# Side-chain recognition at a GMP/IMP nucleotidase surface

A phenylalanine on a target helix lay where a nanobody's framework, CDR2 and CDR3 converged. The target was a GMP/IMP nucleotidase from unclassified Porticoccaceae, possibly one domain of it. All structures and binding changes described here were predicted by computer, not measured.

Target sequence: MNIDWQNIDTVLLDMDGTLLDLHFDNFFWLEHLPKRYAAQNQDSDGDVIDSLRQQLFDKQGTLEWYCTDYWSSQLGVNIIALKQEISHLINERPQAYSFLKAIKAHQKKCVLITNAHPDAVALKFSVTRIEPLFDKVISSHQYGHPKEAQEFWRRLQGECPFDPERTLFIDDSESVLSAAKAYGIAHLLSIAKPDSQRASVTSTQFNSVSNFSEILSTAGGQ

Starting nanobody: QVQLQESGGGLVQAGGSLRLSCAASGRIFDVLAIGWFRQAPGKEREFVAAVIWEDGITYNADSVKGRFTISRDNAKNTVSLQMNSLKPEDTAVYYCAATNHYRLLAGDFGYWGQGTQVTVSS

In silico complex, binder last:
């Protein structure tokens, strides 16, 4: 699948699972945080780790689930410091940097839009090369609505005007892509392999990309 | 690439039991989670149950807790949903789905099976 750059003025991009390897996030929430929390609370029977897993599960689909401050307060830990312990797992997905350079070479507006908390964004920018390649960086926390809500898209339109019919949006989340489609974004792509340690899972609803080289329409510049 | 095929749907009387199976092809143990969702006519897909493949940790929706049990069989590359004490409200198309995302919301599952009908008569 090739992008028809003539029909695109704006590229909206997700961060985790799209530009950056989701392995960091999956490992943090499923393994690192539970183990560190259990150790801090001297969990000998697994009751503490099970309670934590239930708390995380119960918050799915809420804004608090994405909020590092919420979890730091609820759990009595420093979530960002715990993420820093495994920052070596923060990596760009294959050809993500090359794709960002291609957007800039085609002179398209490039906006990062993420549900990640600004502190998590700052950490990920500090260990990757991607920050300078965006014209704008927007965390959904600034609007108080996640990307799954139509209010996010209305606020984004007000802050960063774009033509939905000439906008490409790439995200690894089916519910986010569905919200963007409902808002009227014309060009939507999913990510088939957001986690480098897991098999590809091709979307049944959206065209999927595993590697950004699949959608580069021109020979590499440099 | 993972492919999913559901089986075991059918008609059952209220109070009865049914066992759904999801056969996966490809490298199912390389996905993070396999789950079951259901969709009644005119309603949104809702989460039923999921298993984290690597460690076997399971989650159930409140509406089916204590009645439904999800299980995996690594040797057969299958995931099963044992449904007991069935109610007419459990009538739906049941879908098996796979994700590489920790969040177990329908919007984080990227690949879906074709679905199998479960009908619970009163």
């Amino acid at each position: 699948m090739n992008i028809d750059w003539q029909n695109i003025d704006t590229v909206l991009l997700d961060m985790d699972g799209t530009l950056l390897d989701l392995h960091f996030d999956n490992f943090f929430w499923l393994e690192h945080l539970p183990k560190r929390y259990a150790a801090q609370n001297q969990d000998s029977d697994g009751d503490v780790i099970d309670s934590l897993r239930q708390q995380l599960f119960d918050k799915q689909g809420t804004l608090e689930w994405y909020c590092t401050d919420y979890w730091s307060s609820q759990l009595g830990v420093n979530i960002i410091a715990l993420k820093q312990e495994i920052s070596h797992l923060i990596n760009e997905r294959p050809q993500a940097y090359s794709f960002l350079k291609a957007i800039k070479a085609h002179q398209k507006k490039c906006v990062l839009i993420t549900n990640a908390h600004p502190d998590a964004v700052a950490l990920k920018f500090s260990v990757t090369r991607i920050e300078p390649l965006f014209d704008k960086v927007i965390s959904s926390h600034q609007y108080g609505h996640p990307k799954e809500a139509q209010e996010f898209w209305r606020r984004l339109q007000g802050e960063c005007p774009f033509d939905p019919e000439r906008t490409l949006f790439i995200d690894d989340s089916e519910s986010v892509l569905s919200a963007a489609k409902a808002y009227g974004i014309a060009h939507l792509l999913s990510i088939a392999k957001p986690d480098s340690q897991r098999a590809s899972v091709t979307s049944t609803q959206f065209n999927s990309v595993s590697n950004f080289s699949e959608i580069l329409s021109t020979a590499g510049g440099q | 690439q993972v492919q999913l095929q559901e089986s075991g749907g059918g008609l059952v009387q209220a109070g009865g039991s049914l066992r759904l199976s999801c056969a996966a092809s490809g490298r199912i143990f390389d996905v993070l989670a396999i789950g079951w969702f259901r969709q009644a006519p005119g309603k949104e897909r809702e989460f039923v149950a999921a298993v984290i493949w690597e460690d076997g940790i399971t989650y159930n929706a409140d509406s089916v807790k204590g009645r439904f049990t999800i299980s995996r069989d690594n040797a057969k590359n299958t995931v099963s949903l044992q449904m007991n004490s069935l109610k007419p409200e459990d009538t739906a198309v049941y879908y098996c789905a796979a994700t590489n995302h920790y969040r177990l919301l329908a919007g984080d599952f990227g690949y879906w099976g074709q679905g199998t009908q479960v009908t619970v008569s009163s």

Numbering runs sequentially along each chain, without an antibody scheme. Each trial altered the baseline, the best nanobody up to that point.

## 1. Ile57→Val

Ile57 in CDR2 rested against target Arg53. The substitution was predicted to be beneficial and entered the baseline. Valine kept the contact with one carbon fewer, so the contacts did not explain the gain.

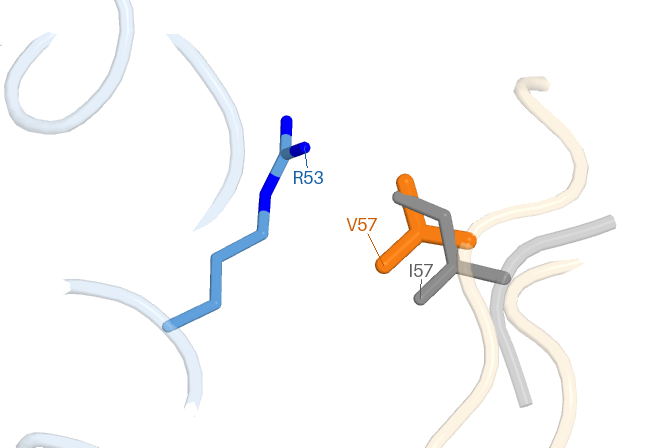
Ile57→Val beside target Arg53, with the old side chain gray, the new one orange and target residues blue. Only one of the repeated predictions is pictured each time, with dashes for its possible hydrogen bonds; the text goes by what most predictions agree on, which may be fewer bonds.

## 2. Ala106→Lys

Ala106 in CDR3 had no lasting contact with the target. Predicted affinity fell, and alanine stayed. Lysine found no steady partner either, leaving the cause unclear.

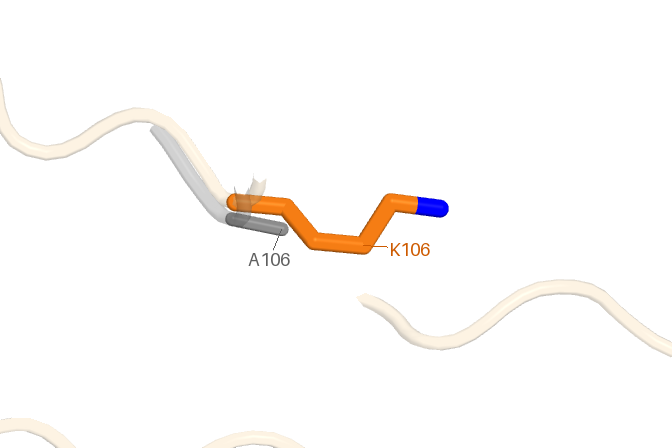
Ala106→Lys, with no target residue near enough to draw.

## 3. Leu32→Met + Val57→His + Tyr111→Arg

Leu32 in CDR1 touched target Leu30, Val57 met target Arg53, and Tyr111 in CDR3 grazed target Val201 and Thr202. The combination scored below the baseline and was dropped. Methionine also reached target Asn26 and Arg198, histidine hydrogen-bonded to Arg53, and arginine remained peripheral. Added contacts brought no predicted benefit, and no single substitution could be blamed.

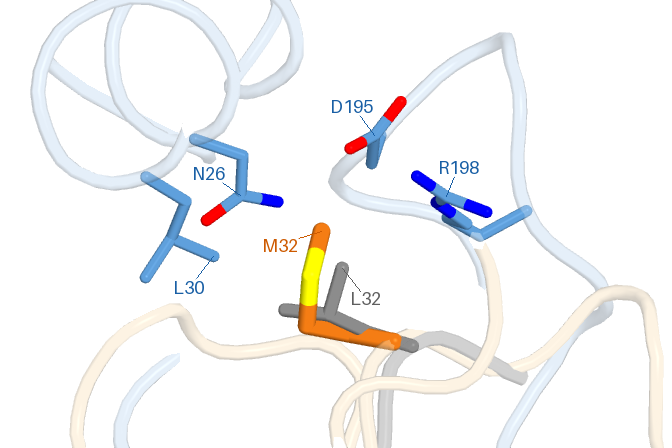
Leu32→Met among target Asn26, Leu30, Asp195 and Arg198.

## 4. Leu32→Ile

Leu32 leaned on the helical target residue Leu30. Its isomer produced a large predicted loss and was discarded. Isoleucine met target Asn26 and Arg198 instead, while binder Arg103 lost target Tyr66. Branching nearer the backbone probably spoiled the fit against Leu30.

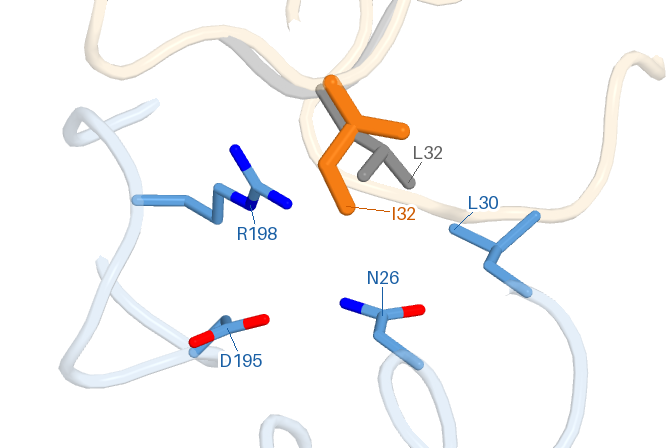
Leu32→Ile with target Asn26, Leu30, Asp195 and Arg198.

## 5. Val31→Ser + Leu104→His + Ala106→Lys

Val31 in CDR1 brushed target Arg198. In CDR3, Leu104 lay against target Phe57 and hydrogen-bonded through its backbone to target Gln60, while Ala106 lacked a partner. Predicted affinity rose sharply, and all three substitutions were carried forward.

Serine and histidine touched the target only lightly, but lysine now lay along Phe57 and hydrogen-bonded to the backbone of target Phe57 and Asp58. Binder Arg103 gained a salt bridge to target Asp172. Lysine suits such a site, offering hydrocarbon to a ring and an amine to carbonyls. Since it had been deleterious alone, replacing Leu104 may have made room for it, although no variant tested this.

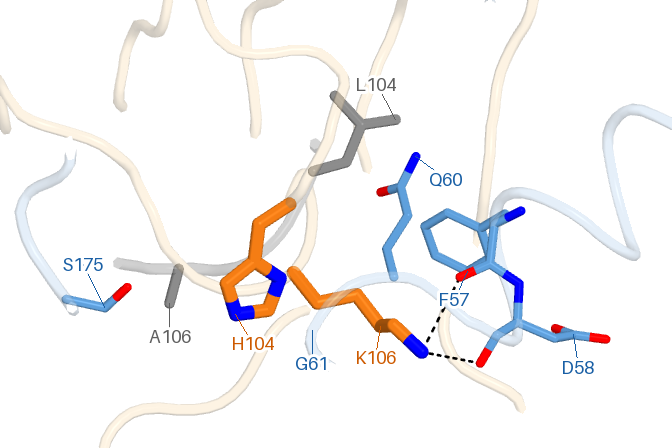
Leu104→His and Ala106→Lys near target Phe57, Asp58, Gln60 and Gly61.

## 6. Arg103→Gln + Leu105→Thr + Asp108→Asn

In CDR3, Arg103 contacted target Trp65, Tyr66 and Asp172; Leu105 touched target Phe57 and Gln60; and Asp108 hydrogen-bonded to target Ser173, Glu174 and Ser175. Together the substitutions were predicted to be deleterious, so the baseline stood. Glutamine retained only Trp65, threonine left Phe57, and asparagine kept a similar hydrogen-bond network. Lost charges or lost hydrophobic contact could have been responsible.

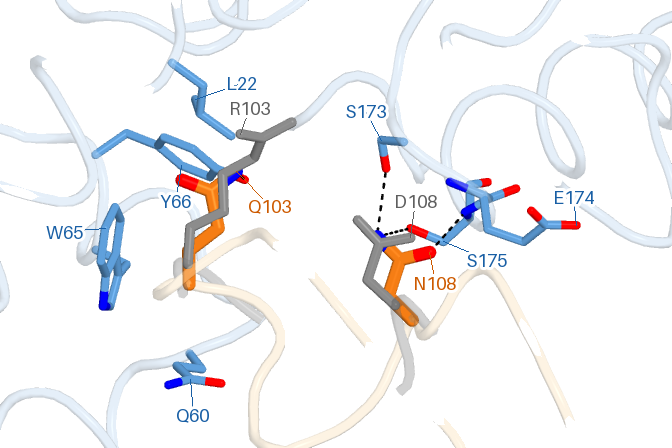
Asp108→Asn and Arg103→Gln with target Trp65, Tyr66, Ser173, Glu174 and Ser175.

## 7. Asp55→Thr

Asp55 in CDR2 formed a salt bridge with target Arg53. The substitution was predicted to be neutral and was not adopted. Threonine gave up the bridge and merely skimmed target Glu31, suggesting that the ion pair contributed little.

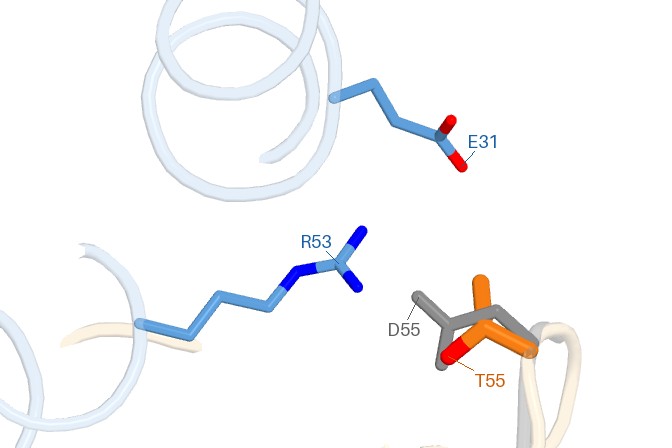
Asp55→Thr near target Glu31 and Arg53.

## 8. Asp108→Thr

Asp108 hydrogen-bonded to target Ser173 and the backbone of target Glu174 and Ser175, where a loop entered a helix. Threonine scored below the baseline, which kept aspartate. It touched Glu174 and Ser175 without those bonds. A hydroxyl was probably a poor replacement for a carboxylate facing the free amide groups at a helix's start.

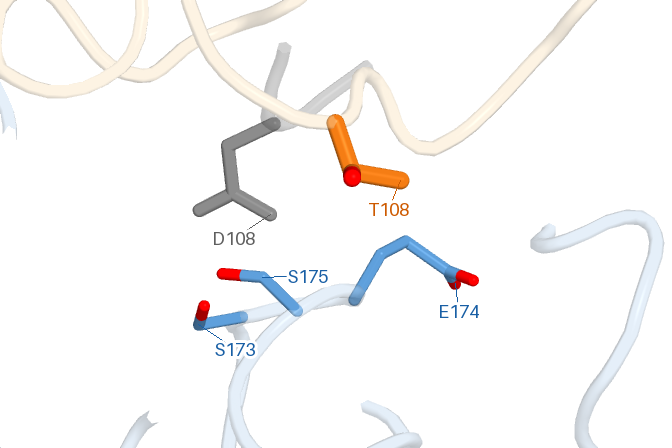
Asp108→Thr beside target Ser173, Glu174 and Ser175.

## 9. Asn100→Tyr + Tyr102→Val + His104→Ser

In CDR3, Asn100 touched target Arg198 and hydrogen-bonded to the backbone of target Ala199. Tyr102 nestled against target Trp29, Leu30 and Trp65, and His104 grazed target Gln60. A steep predicted loss followed, and the set was rejected. Tyrosine at 100 exchanged Arg198 and Ala199 for target Val201, while serine's backbone bonded to Gln60. Valine kept the hydrophobic neighbors but may have filled the space poorly. The individual effects could not be separated.

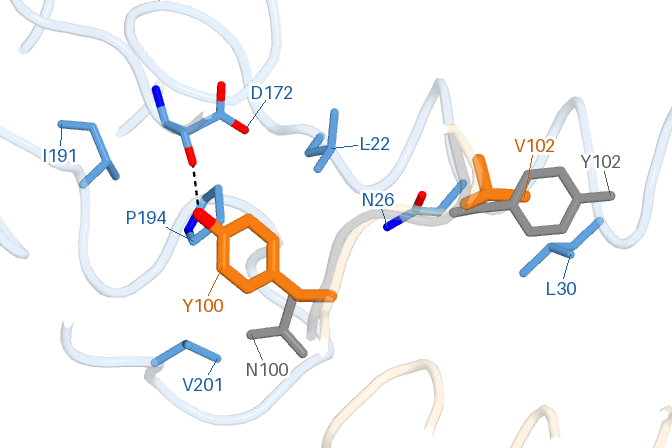
Tyr102→Val and Asn100→Tyr among target Leu22, Asn26, Leu30, Pro194 and Val201.

## 10. Ile52→Thr

Ile52 in CDR2 pressed against target Leu30. Predicted affinity dropped markedly, and isoleucine was retained. Threonine scarcely reached Leu30, and binder Leu32 lost target Asn26. The smaller, polar side chain probably left a hydrophobic surface poorly covered.

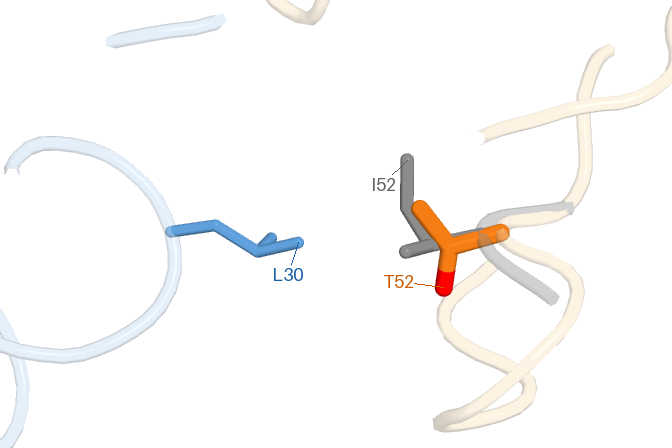
Ile52→Thr opposite target Leu30.

## 11. His101→Ser

His101 in CDR3 touched target Leu22 and hydrogen-bonded to target Asp172. The variant scored level with the baseline and was set aside. Serine only brushed Leu22 and target Asn26, while binder Arg103 gained a bond to the backbone of target Asp16. Either that compensated or histidine's bonds had been worth little.

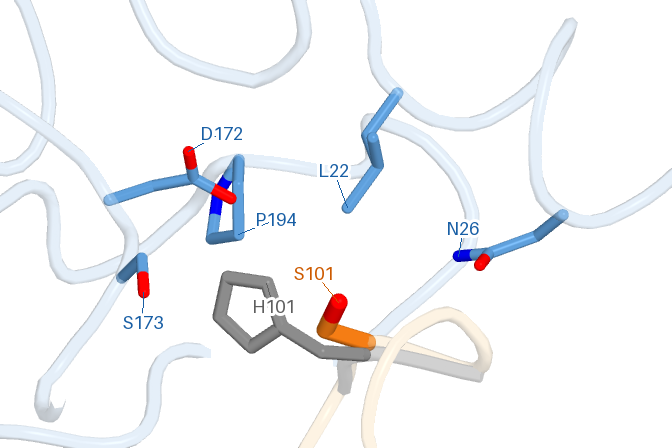
His101→Ser near target Leu22, Asn26 and Asp172.

## 12. Leu105→Ala

Leu105 lay against target Phe57 and Gln60. Truncation was predicted to be strongly deleterious and was not kept. Alanine preserved only the backbone bond to Gln60, and binder Lys106 lost its bonds to the target backbone. Leucine apparently both covered the ring and positioned its neighbor.

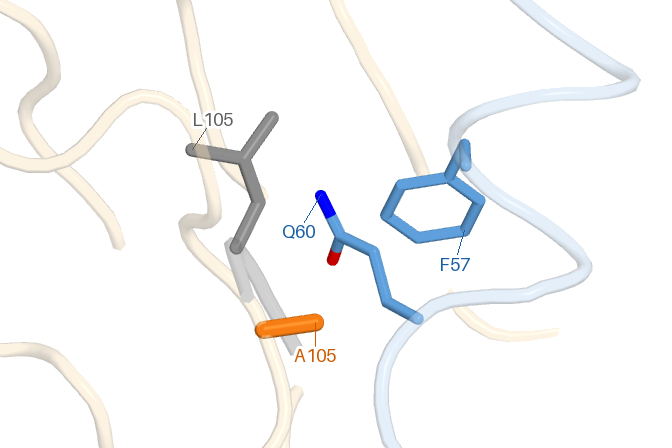
Leu105→Ala beside target Phe57 and Gln60.

## 13. Phe109→Tyr

Phe109 in CDR3 made only glancing contact with target Glu174. The added hydroxyl brought a predicted gain, and this variant became the baseline. Tyrosine remained just as peripheral, and binder Asp55 lost its salt bridge to target Arg53. The contacts offered no explanation for the improvement.

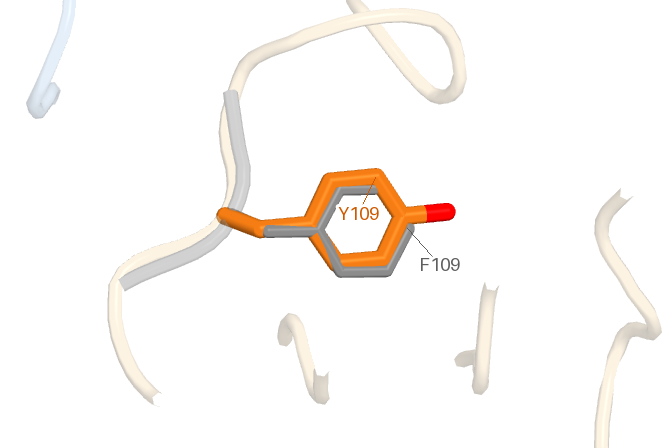
Phe109→Tyr, with no target residue within drawing distance.

## 14. Tyr59→Asp

Tyr59 in CDR2 spanned target Arg53 and Phe57. Aspartate scored far below the baseline and was discarded. It hydrogen-bonded to target Gln54 and still touched Phe57, but left Arg53, and binder Leu32 lost target Leu30. A small charged group probably could not replace the ring's broad contact.

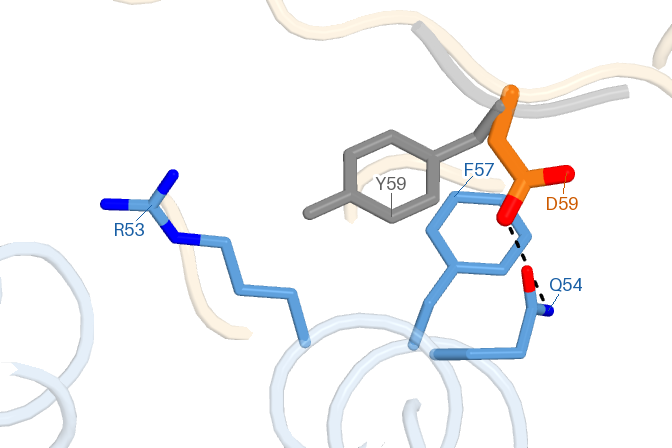
Tyr59→Asp with target Arg53, Gln54 and Phe57.

## 15. Arg103→Gln

Arg103 lay against target Trp65 and Tyr66 and paired with target Asp172. Predicted affinity held about steady, and arginine remained. Glutamine kept only Trp65, so the salt bridge appeared dispensable. This suggested that the loss in trial 6 owed more to positions 105 and 108, although the baseline had since changed.

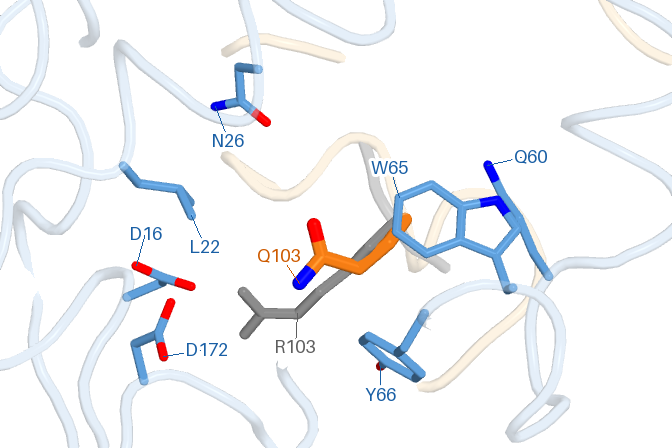
Arg103→Gln near target Trp65, Tyr66 and Asp172.

## 16. Asp108→Gln

Asp108 bonded to target Ser173 and the backbone of target Glu174 and Ser175. The result was a predicted loss, leaving the baseline unchanged. Glutamine still touched Glu174 and Ser175 but bonded to target Ser178 instead. Together with the threonine and asparagine variants, this suggested that the site favored a short, negatively charged side chain.

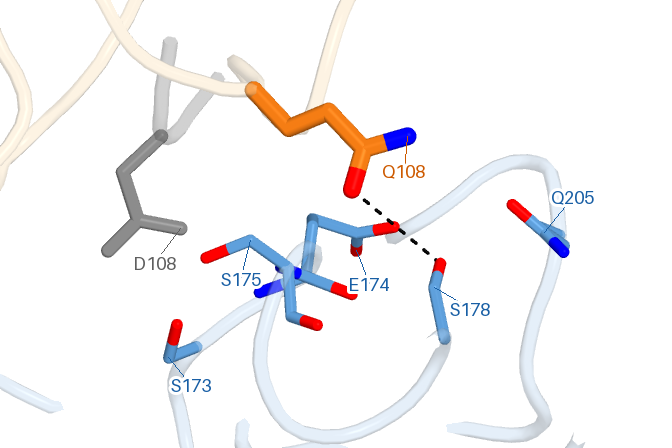
Asp108→Gln with target Ser173, Glu174, Ser175 and Ser178.

## 17. Arg103→Leu

Arg103 reached target Trp65, Tyr66 and Asp172. Leucine was predicted to be severely deleterious and was rejected. It kept Trp65 but shifted toward target Asp25, Asn26, Trp29 and Leu30, while binder Leu32 lost Asn26 and Leu30. Because glutamine had been tolerated, the missing charge was an unlikely cause. More plausibly, the hydrophobic side chain intruded on a patch already occupied.

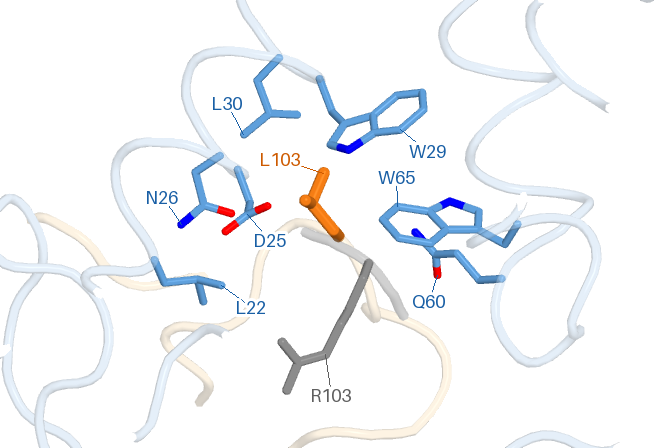
Arg103→Leu among target Asp25, Asn26, Trp29, Leu30 and Trp65.

## The resulting design

The best design came from trial 13 and carried Val31→Ser + Ile57→Val + Leu104→His + Ala106→Lys + Phe109→Tyr. It scored far above the starting nanobody, with a confidently predicted interface.

Final nanobody: QVQLQESGGGLVQAGGSLRLSCAASGRIFDSLAIGWFRQAPGKEREFVAAVIWEDGVTYNADSVKGRFTISRDNAKNTVSLQMNSLKPEDTAVYYCAATNHYRHLKGDYGYWGQGTQVTVSS

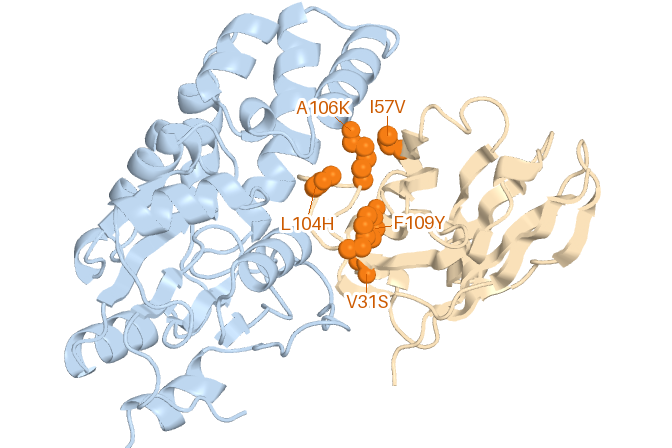
The final complex, with the target pale blue, the binder pale orange and the substituted side chains as orange spheres.

## What the predictions favor

The predictions favored close hydrophobic cover of two helical patches. Binder Leu32 and Ile52 served target Leu30, while binder Tyr59 and Leu105 served target Phe57. Binder Tyr102 adjoined target Trp29, Leu30 and Trp65, although neither it nor Asn100 was varied alone.

Among polar residues, the predictions favored aspartate at binder position 108, facing target Ser173 to Ser175, and arginine or glutamine at 103. Lysine at 106 was favored only alongside Ser31 and His104. Valine at 57 and tyrosine at 109 helped for unexplained reasons, while 55 and 101 tolerated small hydroxyl side chains.

The changes to avoid were smaller or more polar replacements at 52, 59 and 105, isoleucine at 32, leucine at 103, and loss of the carboxylate at 108. Preserving the fit around target Leu30 and Phe57 mattered more to predicted affinity than keeping the salt bridges tested.